# Design review: a minibinder for a CDGSH iron-binding domain

## The starting design and how it sits

The target is the iron-binding zinc finger CDGSH type domain-containing protein from Patiria miniata. Every structure and binding outcome here comes from computation, not experiment.

Target sequence: MAVSDQAKERLCPAVSQYGPANVRDLEPGKKMKWCTCGLSKTQPWCDGAHKGTGFKSLKWIVPEKPQSVYSICMCKHTQNPPFCDATHTNLPAAVEQTQTSCPGRSDHHMRACPKLCTKCGWVPDF

Starting binder, 64 residues: SRRIRRKLRWYRYQYKVVKDLYRIVKEEYKKNPSQVKTQLMLVKRNAKSFLRSYRRFLRYIESL

Computed backbone of the complex, before any changes:
Amino acid sequence: MAVSDQAKERLCPAVSQYGPANVRDLEPGKKMKWCTCGLSKTQPWCDGAHKGTGFKSLKWIVPEKPQSVYSICMCKHTQNPPFCDATHTNLPAAVEQTQTSCPGRSDHHMRACPKLCTKCGWVPDF
Amino acid sequence: SRRIRRKLRWYRYQYKVVKDLYRIVKEEYKKNPSQVKTQLMLVKRNAKSFLRSYRRFLRYIESL
């Protein structure tokens, strides 16, 4: 998926893991749906958890001559989706700052964010 | 301190991530040498980012 031409606010995903999933032996031509929201129970791939959040899964078709292993992003902040680009290594400070300064932070405990806060990536812990 | 112990656990975890990526490159090089370029670049990026952050942390500790 290429860079969006639209000037609109990015939804902030949850981080599911601060390191990639190393996926082996994918079938050529198979359509994979990468989880963009961070909530899937079948990471790194979509299981429908994004529904109702505004996130949409990212379609990726396995090349005809695939690598034997792909390092698929689990932090969800990569600049080269669906692949890990090492963004996770410097991410915790940015995530903490974003969640601490979230304008909707007072509403997180008021169920305004049933699956996640899309402004900061906070996931309910109740 | 509790904060320092948390950061040490973070660096231990990140070191494991880099180590696992490197192990994968070594395995793939034995099987398919021509297909490891992307994975080699990823290991380099992870290792550089880890080392930069870890060196900064060590300087902080030394300043205490």

On binder helix 1, Trp10 lies against target Tyr18, Thr89 and Pro92, while Gln14 hydrogen-bonds to target His88 and the backbone of Tyr18. Further along, binder Val17 meets target Gly19, binder Ile24 rests on target Asn22 and Val69, and binder Glu27 and Glu28 pair with target Arg24. Helix 2 lays Leu42, Arg45 and Asn46 over the target's Cys84–Ala86 loop.

Each round tests a substitution in the template, meaning the best design so far.

## Positions along both helices

Round 1 tests p.Lys37Arg, and the ranking is essentially unchanged. Neither side chain at this helix 2 position keeps hold of the target, so exchanging one positive charge for another probably has little to act on.

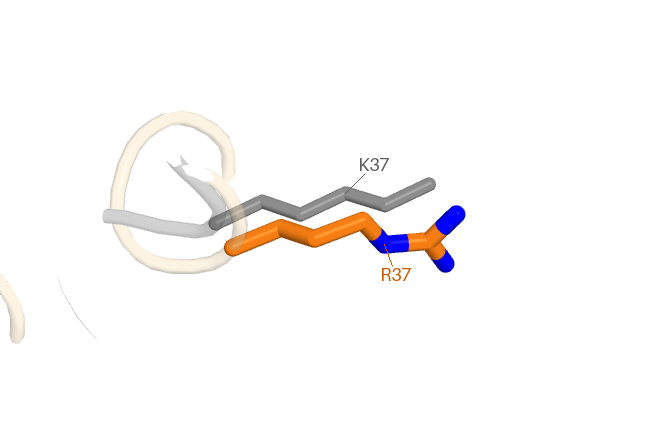
Binder p.Lys37Arg, with the old side chain gray and the new one orange; target residues, blue in close-ups, are too distant to appear. These views use one predicted model apiece and draw its polar contacts as dashes; some don't hold up in repeat predictions, and the text doesn't count them.

With p.Tyr13Ser in round 2, the modelled interface holds steady. Serine gives up the tyrosine's packing against target Tyr18, which suggests that this aromatic contact is dispensable.

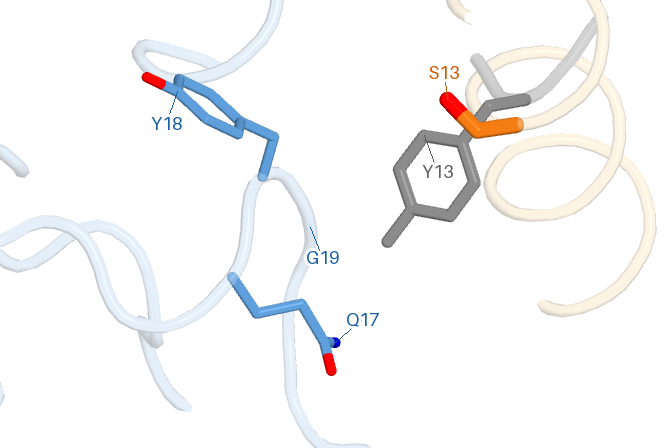
Binder p.Tyr13Ser beside target Gln17, Tyr18 and Gly19.

Round 3, p.Ser49His, comes out level. Histidine keeps the serine's packing and hydrogen bond with target Thr89 but drops the bond to Asn90, apparently at little cost.

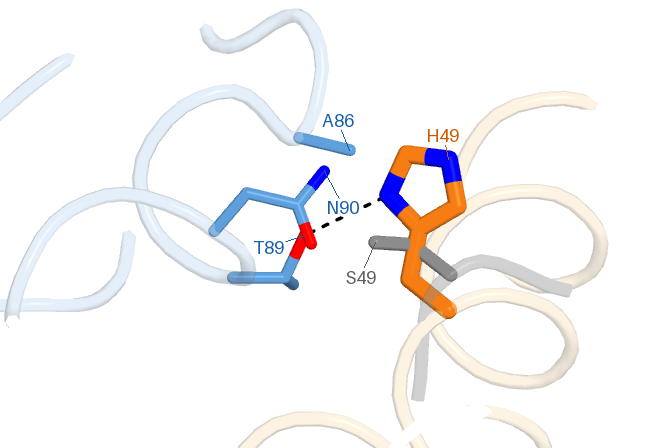
Binder p.Ser49His with target Ala86, Thr89 and Asn90.

In round 4, p.Glu27Gln ranks about the same as the template. The salt bridge to target Arg24 becomes a hydrogen bond, so a neutral polar partner seems sufficient here.

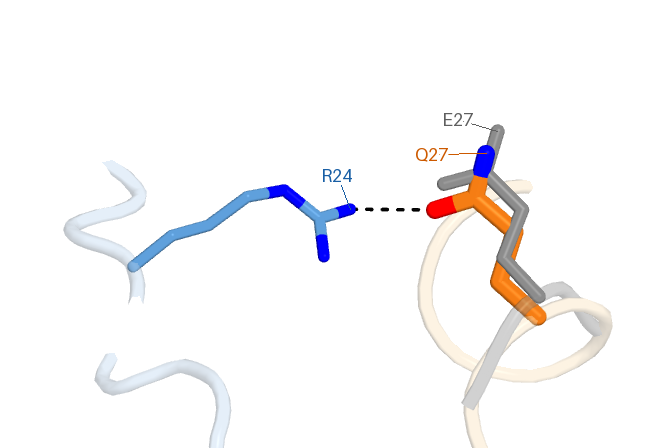
Binder p.Glu27Gln beside target Arg24.

## Target Gln67 and the helical patch around Thr89

Round 5 brings p.Thr38Ser, with no appreciable change in predicted affinity. Threonine only grazes target Gln67, whereas serine hydrogen-bonds to it. Such a bond may do little more than replace one with water.

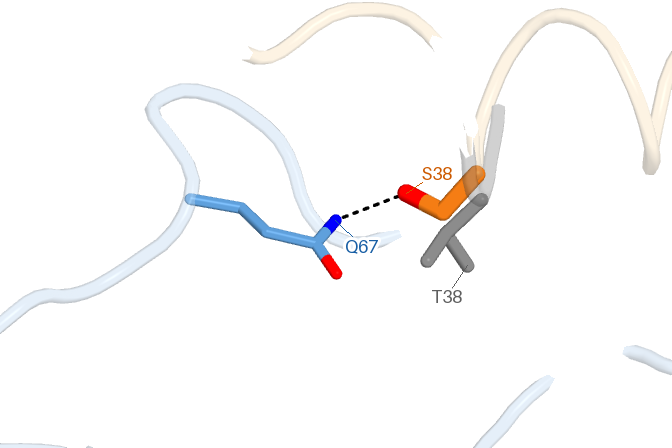
Binder p.Thr38Ser near target Gln67.

For p.Ser53Asp in round 6, the prediction is about even. A faint contact with target Asn90 disappears. Elsewhere, binder Arg6 gains a salt bridge to target Glu96 and binder Gln35 reaches target Gln67 and Ser68, while binder Gln14 loses its bond to target His88. Gains and losses may cancel.

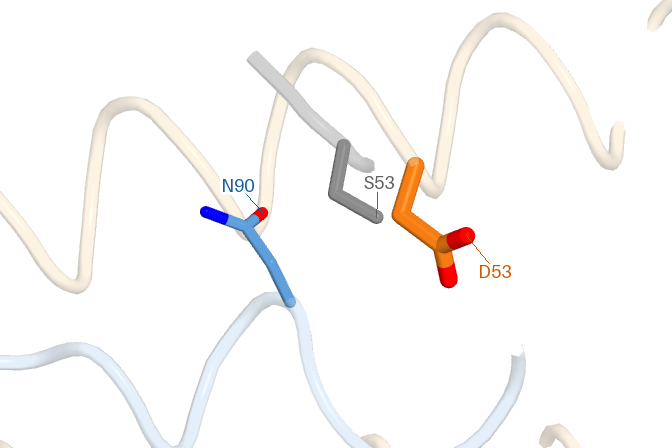
Binder p.Ser53Asp near target Asn90.

Round 7, p.Trp10Tyr, leaves the ranking much as it was. Tyrosine still packs against target Tyr18 and Pro92, and trades packing on Thr89 for hydrogen bonds to the backbone of His88 and Thr89. Either aromatic ring appears to suit this patch.

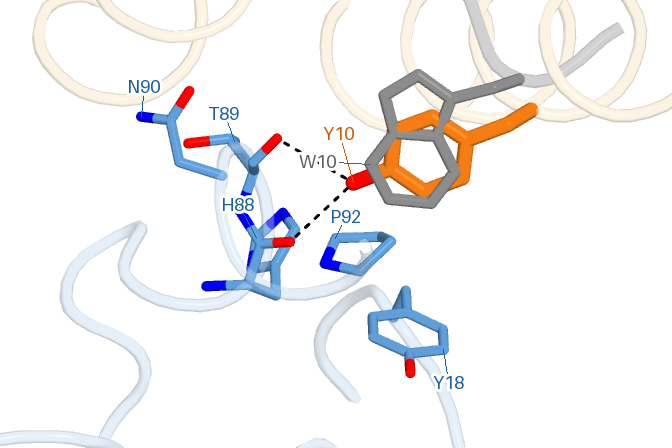
Binder p.Trp10Tyr among target Tyr18, His88, Thr89, Asn90 and Pro92.

The round 8 substitution, p.Ser49Glu, is predicted to be neutral. Glutamate retains the packing on target Thr89 and the bond to Asn90, losing the bond to Thr89. Together with the histidine result, this points to a tolerant position. The starting design remains the template.

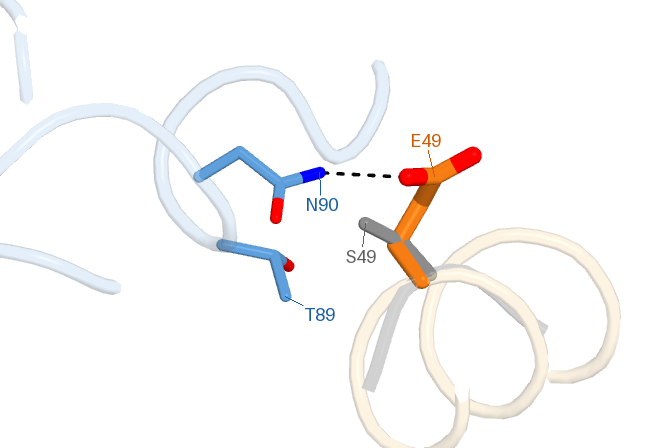
Binder p.Ser49Glu beside target Thr89 and Asn90.

## Helix 1 and the target's strands

In round 9, p.Leu21Glu ranks far worse. Leucine only brushes target Pro20, Asn22 and Ser71, yet with glutamate the binder cannot be placed reliably at all. There are no new contacts to interpret, but a plausible cause is the cost of burying a charge between the proteins.

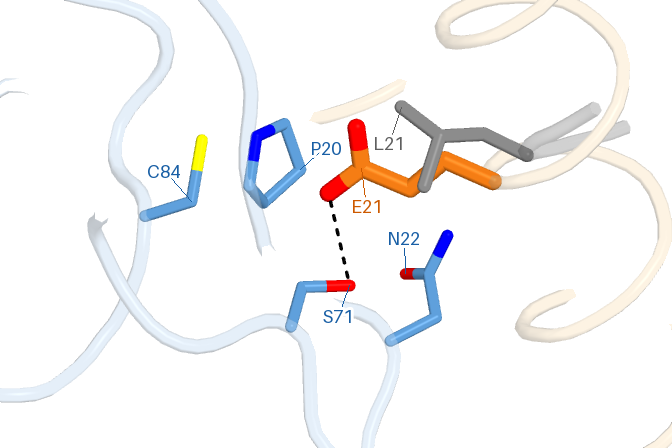
Binder p.Leu21Glu with target Pro20, Asn22, Ser71 and Cys84.

Round 10 tests p.Arg12Glu, which finishes level with the template. Neither residue engages the target consistently, which probably explains why even a charge reversal is tolerated.

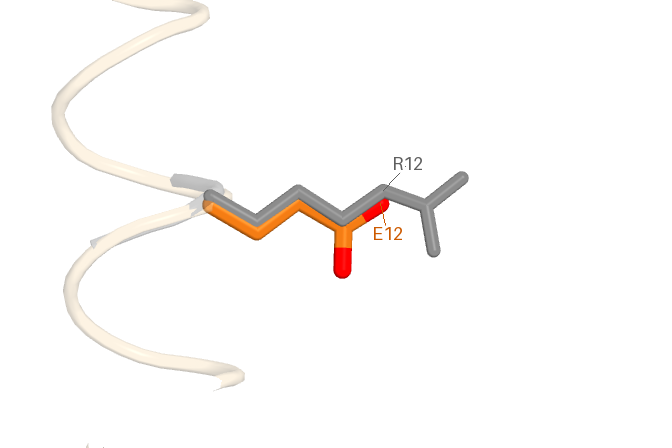
Binder p.Arg12Glu, with no target residue near enough to draw.

With p.Glu28Val in round 11, the modelled interface improves. Valine keeps the packing on target Val69 while giving up the salt bridge to Arg24 and the hydrogen bond to Ser68. A compact nonpolar group may simply be a better neighbour for Val69. Binder Lys31 also no longer sits close to the like charge of target Arg24, and binder Gln35 gains contacts with target Gln67 and Ser68, although similar shifts bring no net benefit in round 6. Val28 enters the template.

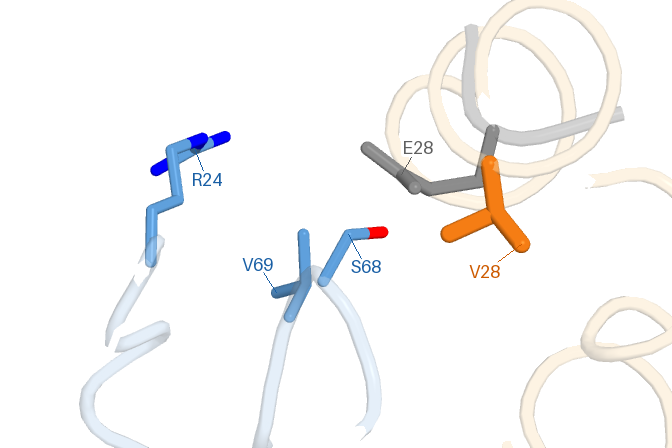
Binder p.Glu28Val beside target Arg24, Ser68 and Val69.

## Helix 1 from target Tyr18 to Val69

Round 12 adds p.Val17Pro to this template and comes out far behind in the prediction. Proline still touches target Gly19, but binder Trp10 loses its packing on target Tyr18 and Thr89, and binder Val28 leaves target Val69. Proline lacks the backbone NH that a helix relies on, so a mid-helix distortion could explain losses on both sides.

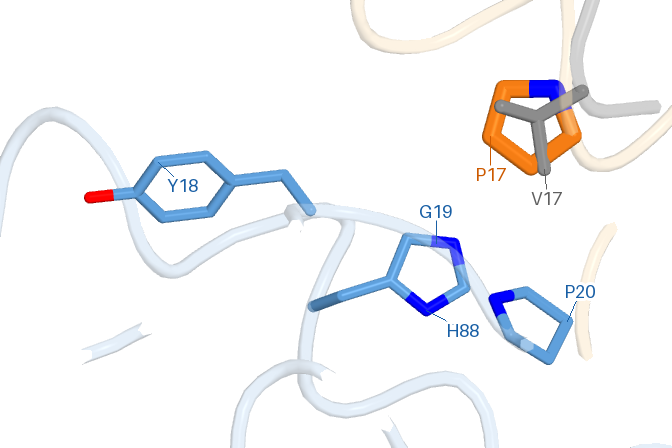
Binder p.Val17Pro with target Tyr18, Gly19, Pro20 and His88.

In round 13, p.Gln14Arg is expected to reduce affinity sharply. Glutamine's bonds to target His88 and the Tyr18 backbone give way to a bond with the Thr89 backbone, and binder Trp10 stops packing on that threonine. The longer, charged arginine seems unable to bridge the target's loop and helix as the amide does.

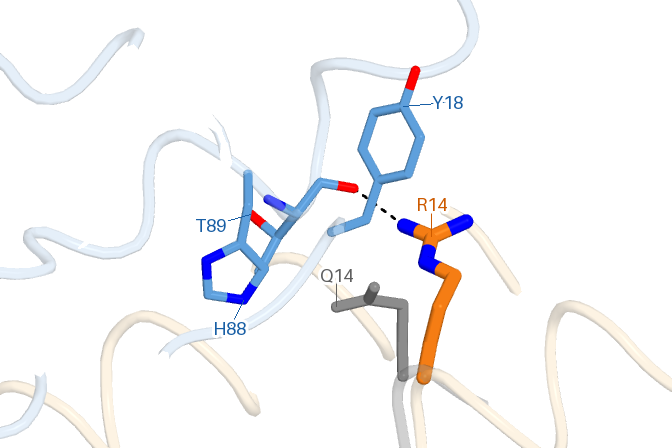
Binder p.Gln14Arg among target Tyr18, His88 and Thr89.

Round 14, p.Tyr15Leu, makes no real difference to the ranking. Although next to Gln14 in the binder sequence, this position has no lasting target contact with either side chain.

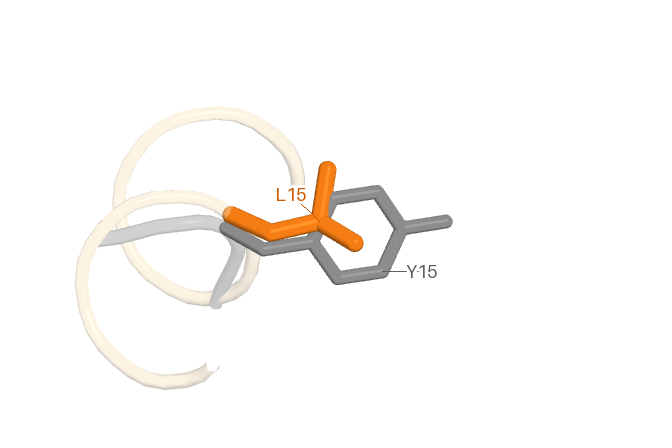
Binder p.Tyr15Leu, with no target residue within drawing range.

Under p.Ile24Phe in round 15, the modelled interface deteriorates greatly. Phenylalanine keeps the contacts with target Asn22 and Val69 and adds Arg24, but binder Val28 comes off target Val69. The larger ring may prop the helix away from the strands, so the extra contact need not mean a closer fit.

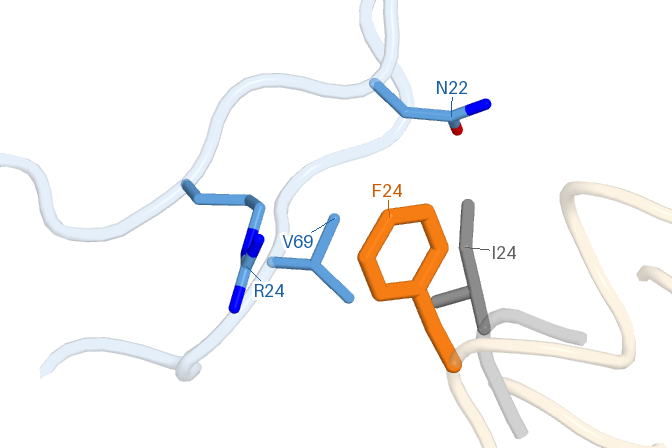
Binder p.Ile24Phe against target Asn22, Arg24 and Val69.

## Helix 1 and the connecting loop

Round 16 introduces p.Lys31Phe, which ranks worse. Lysine skims target Asp25 and Ser68, and phenylalanine skims only Ser68. Binder Asn32 takes up backbone bonds to target Pro66 and Ser68 as binder Gln35 loses them, and binder Val28 again parts from target Val69. The ring appears to rearrange its surroundings without finding a surface to cover.

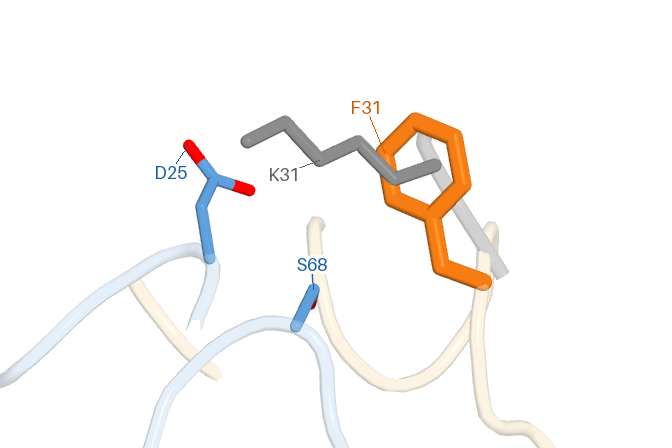
Binder p.Lys31Phe near target Asp25 and Ser68.

In round 17, p.Gln14Tyr falls behind in the prediction. Tyrosine packs against target His88, Thr89 and Pro92 and bonds to the His88 backbone, but lacks glutamine's link to the Tyr18 backbone. Binder Trp10 loses target Thr89, and binder Val17 loses target Gly19. Like arginine, tyrosine may both break the bridge and crowd the tryptophan, though the penalty is smaller.

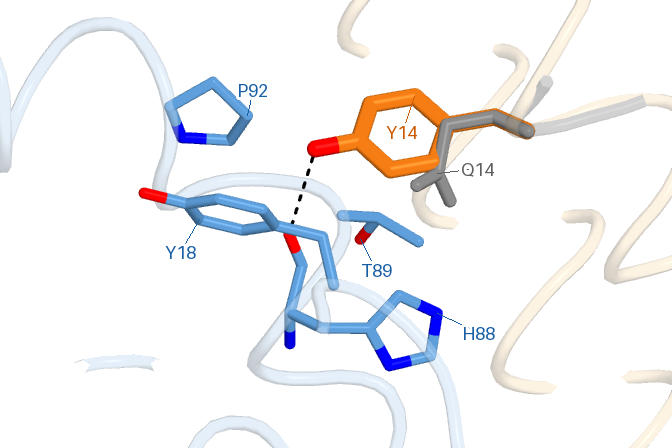
Binder p.Gln14Tyr among target Tyr18, His88, Thr89 and Pro92.

Round 18, p.Gln35Pro, comes out ahead in the prediction. Glutamine in this binder loop packs on target Gln67 and bonds to the backbone of Pro66 and Ser68, whereas proline makes no persistent contact. The pose shifts: binder Leu21 settles on target Cys84 and Ala86, and binder Val28 on target Gln67. Meanwhile binder Tyr13, Val17 and Ile24 release target Tyr18, Gly19 and Asn22, respectively. Contacts at position 35 do not explain the gain; a stiffer loop may favor the new seating. Pro35 is carried forward.

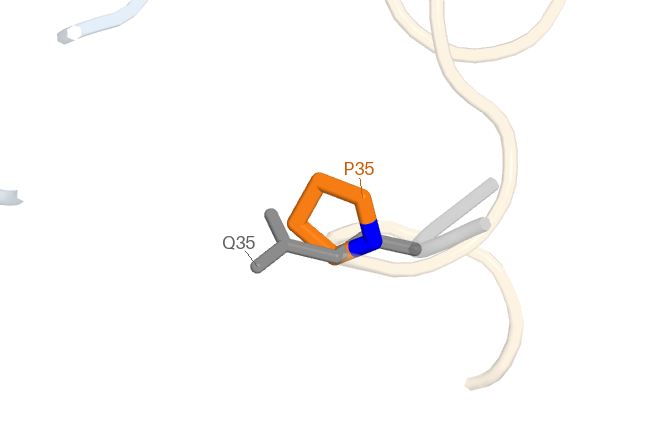
Binder p.Gln35Pro, with the old binder laid onto the new pose and no target residue close enough to draw.

## The whole interface

The best design is p.Glu28Val + p.Gln35Pro, which ranks far better than the start and has a confidently predicted interface.

Final binder: SRRIRRKLRWYRYQYKVVKDLYRIVKEVYKKNPSPVKTQLMLVKRNAKSFLRSYRRFLRYIESL

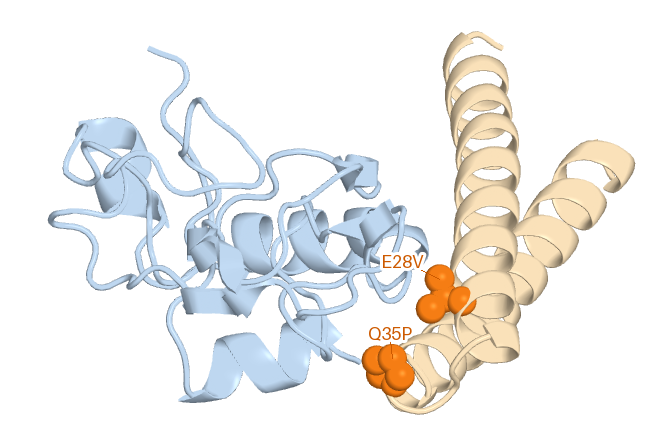
The final complex, with the target pale blue, the binder pale orange and the side chains of p.Glu28Val + p.Gln35Pro as orange spheres.

At the target's helical patch, the predictions favor an aromatic residue at binder position 10, where tryptophan covers target Thr89 and Pro92 and tyrosine does about as well in the starting design. They favor glutamine at position 14, linking target His88 to the Tyr18 backbone. Further along helix 1, they favor modest aliphatic side chains: Leu21 against target Cys84 and Ala86, Ile24 against target Val69, and Val28 against target Gln67. Proline suits position 35 in the connecting loop.

Helix 2 supplies the rest of the modelled interface. Its Gln39 and Asn46 amides bond to the backbone of target Cys84 and Asp85 and pack on target Phe83 and Ala86, respectively. Binder Leu42 lies against target Gln79 and Asp85, binder Val43 against target Asp85, and binder Phe50 against target Thr89. These positions are not varied, so their preferences remain untested.

The predictions disfavor an acidic residue at binder position 21, proline within the helix at 17, arginine or tyrosine at 14, and phenylalanine at 24 or 31. Adjusting polar contacts at 27, 38, 49 or 53 changes little. Overall, they favor a well-seated helix with side chains of the right size over one that merely collects more contacts.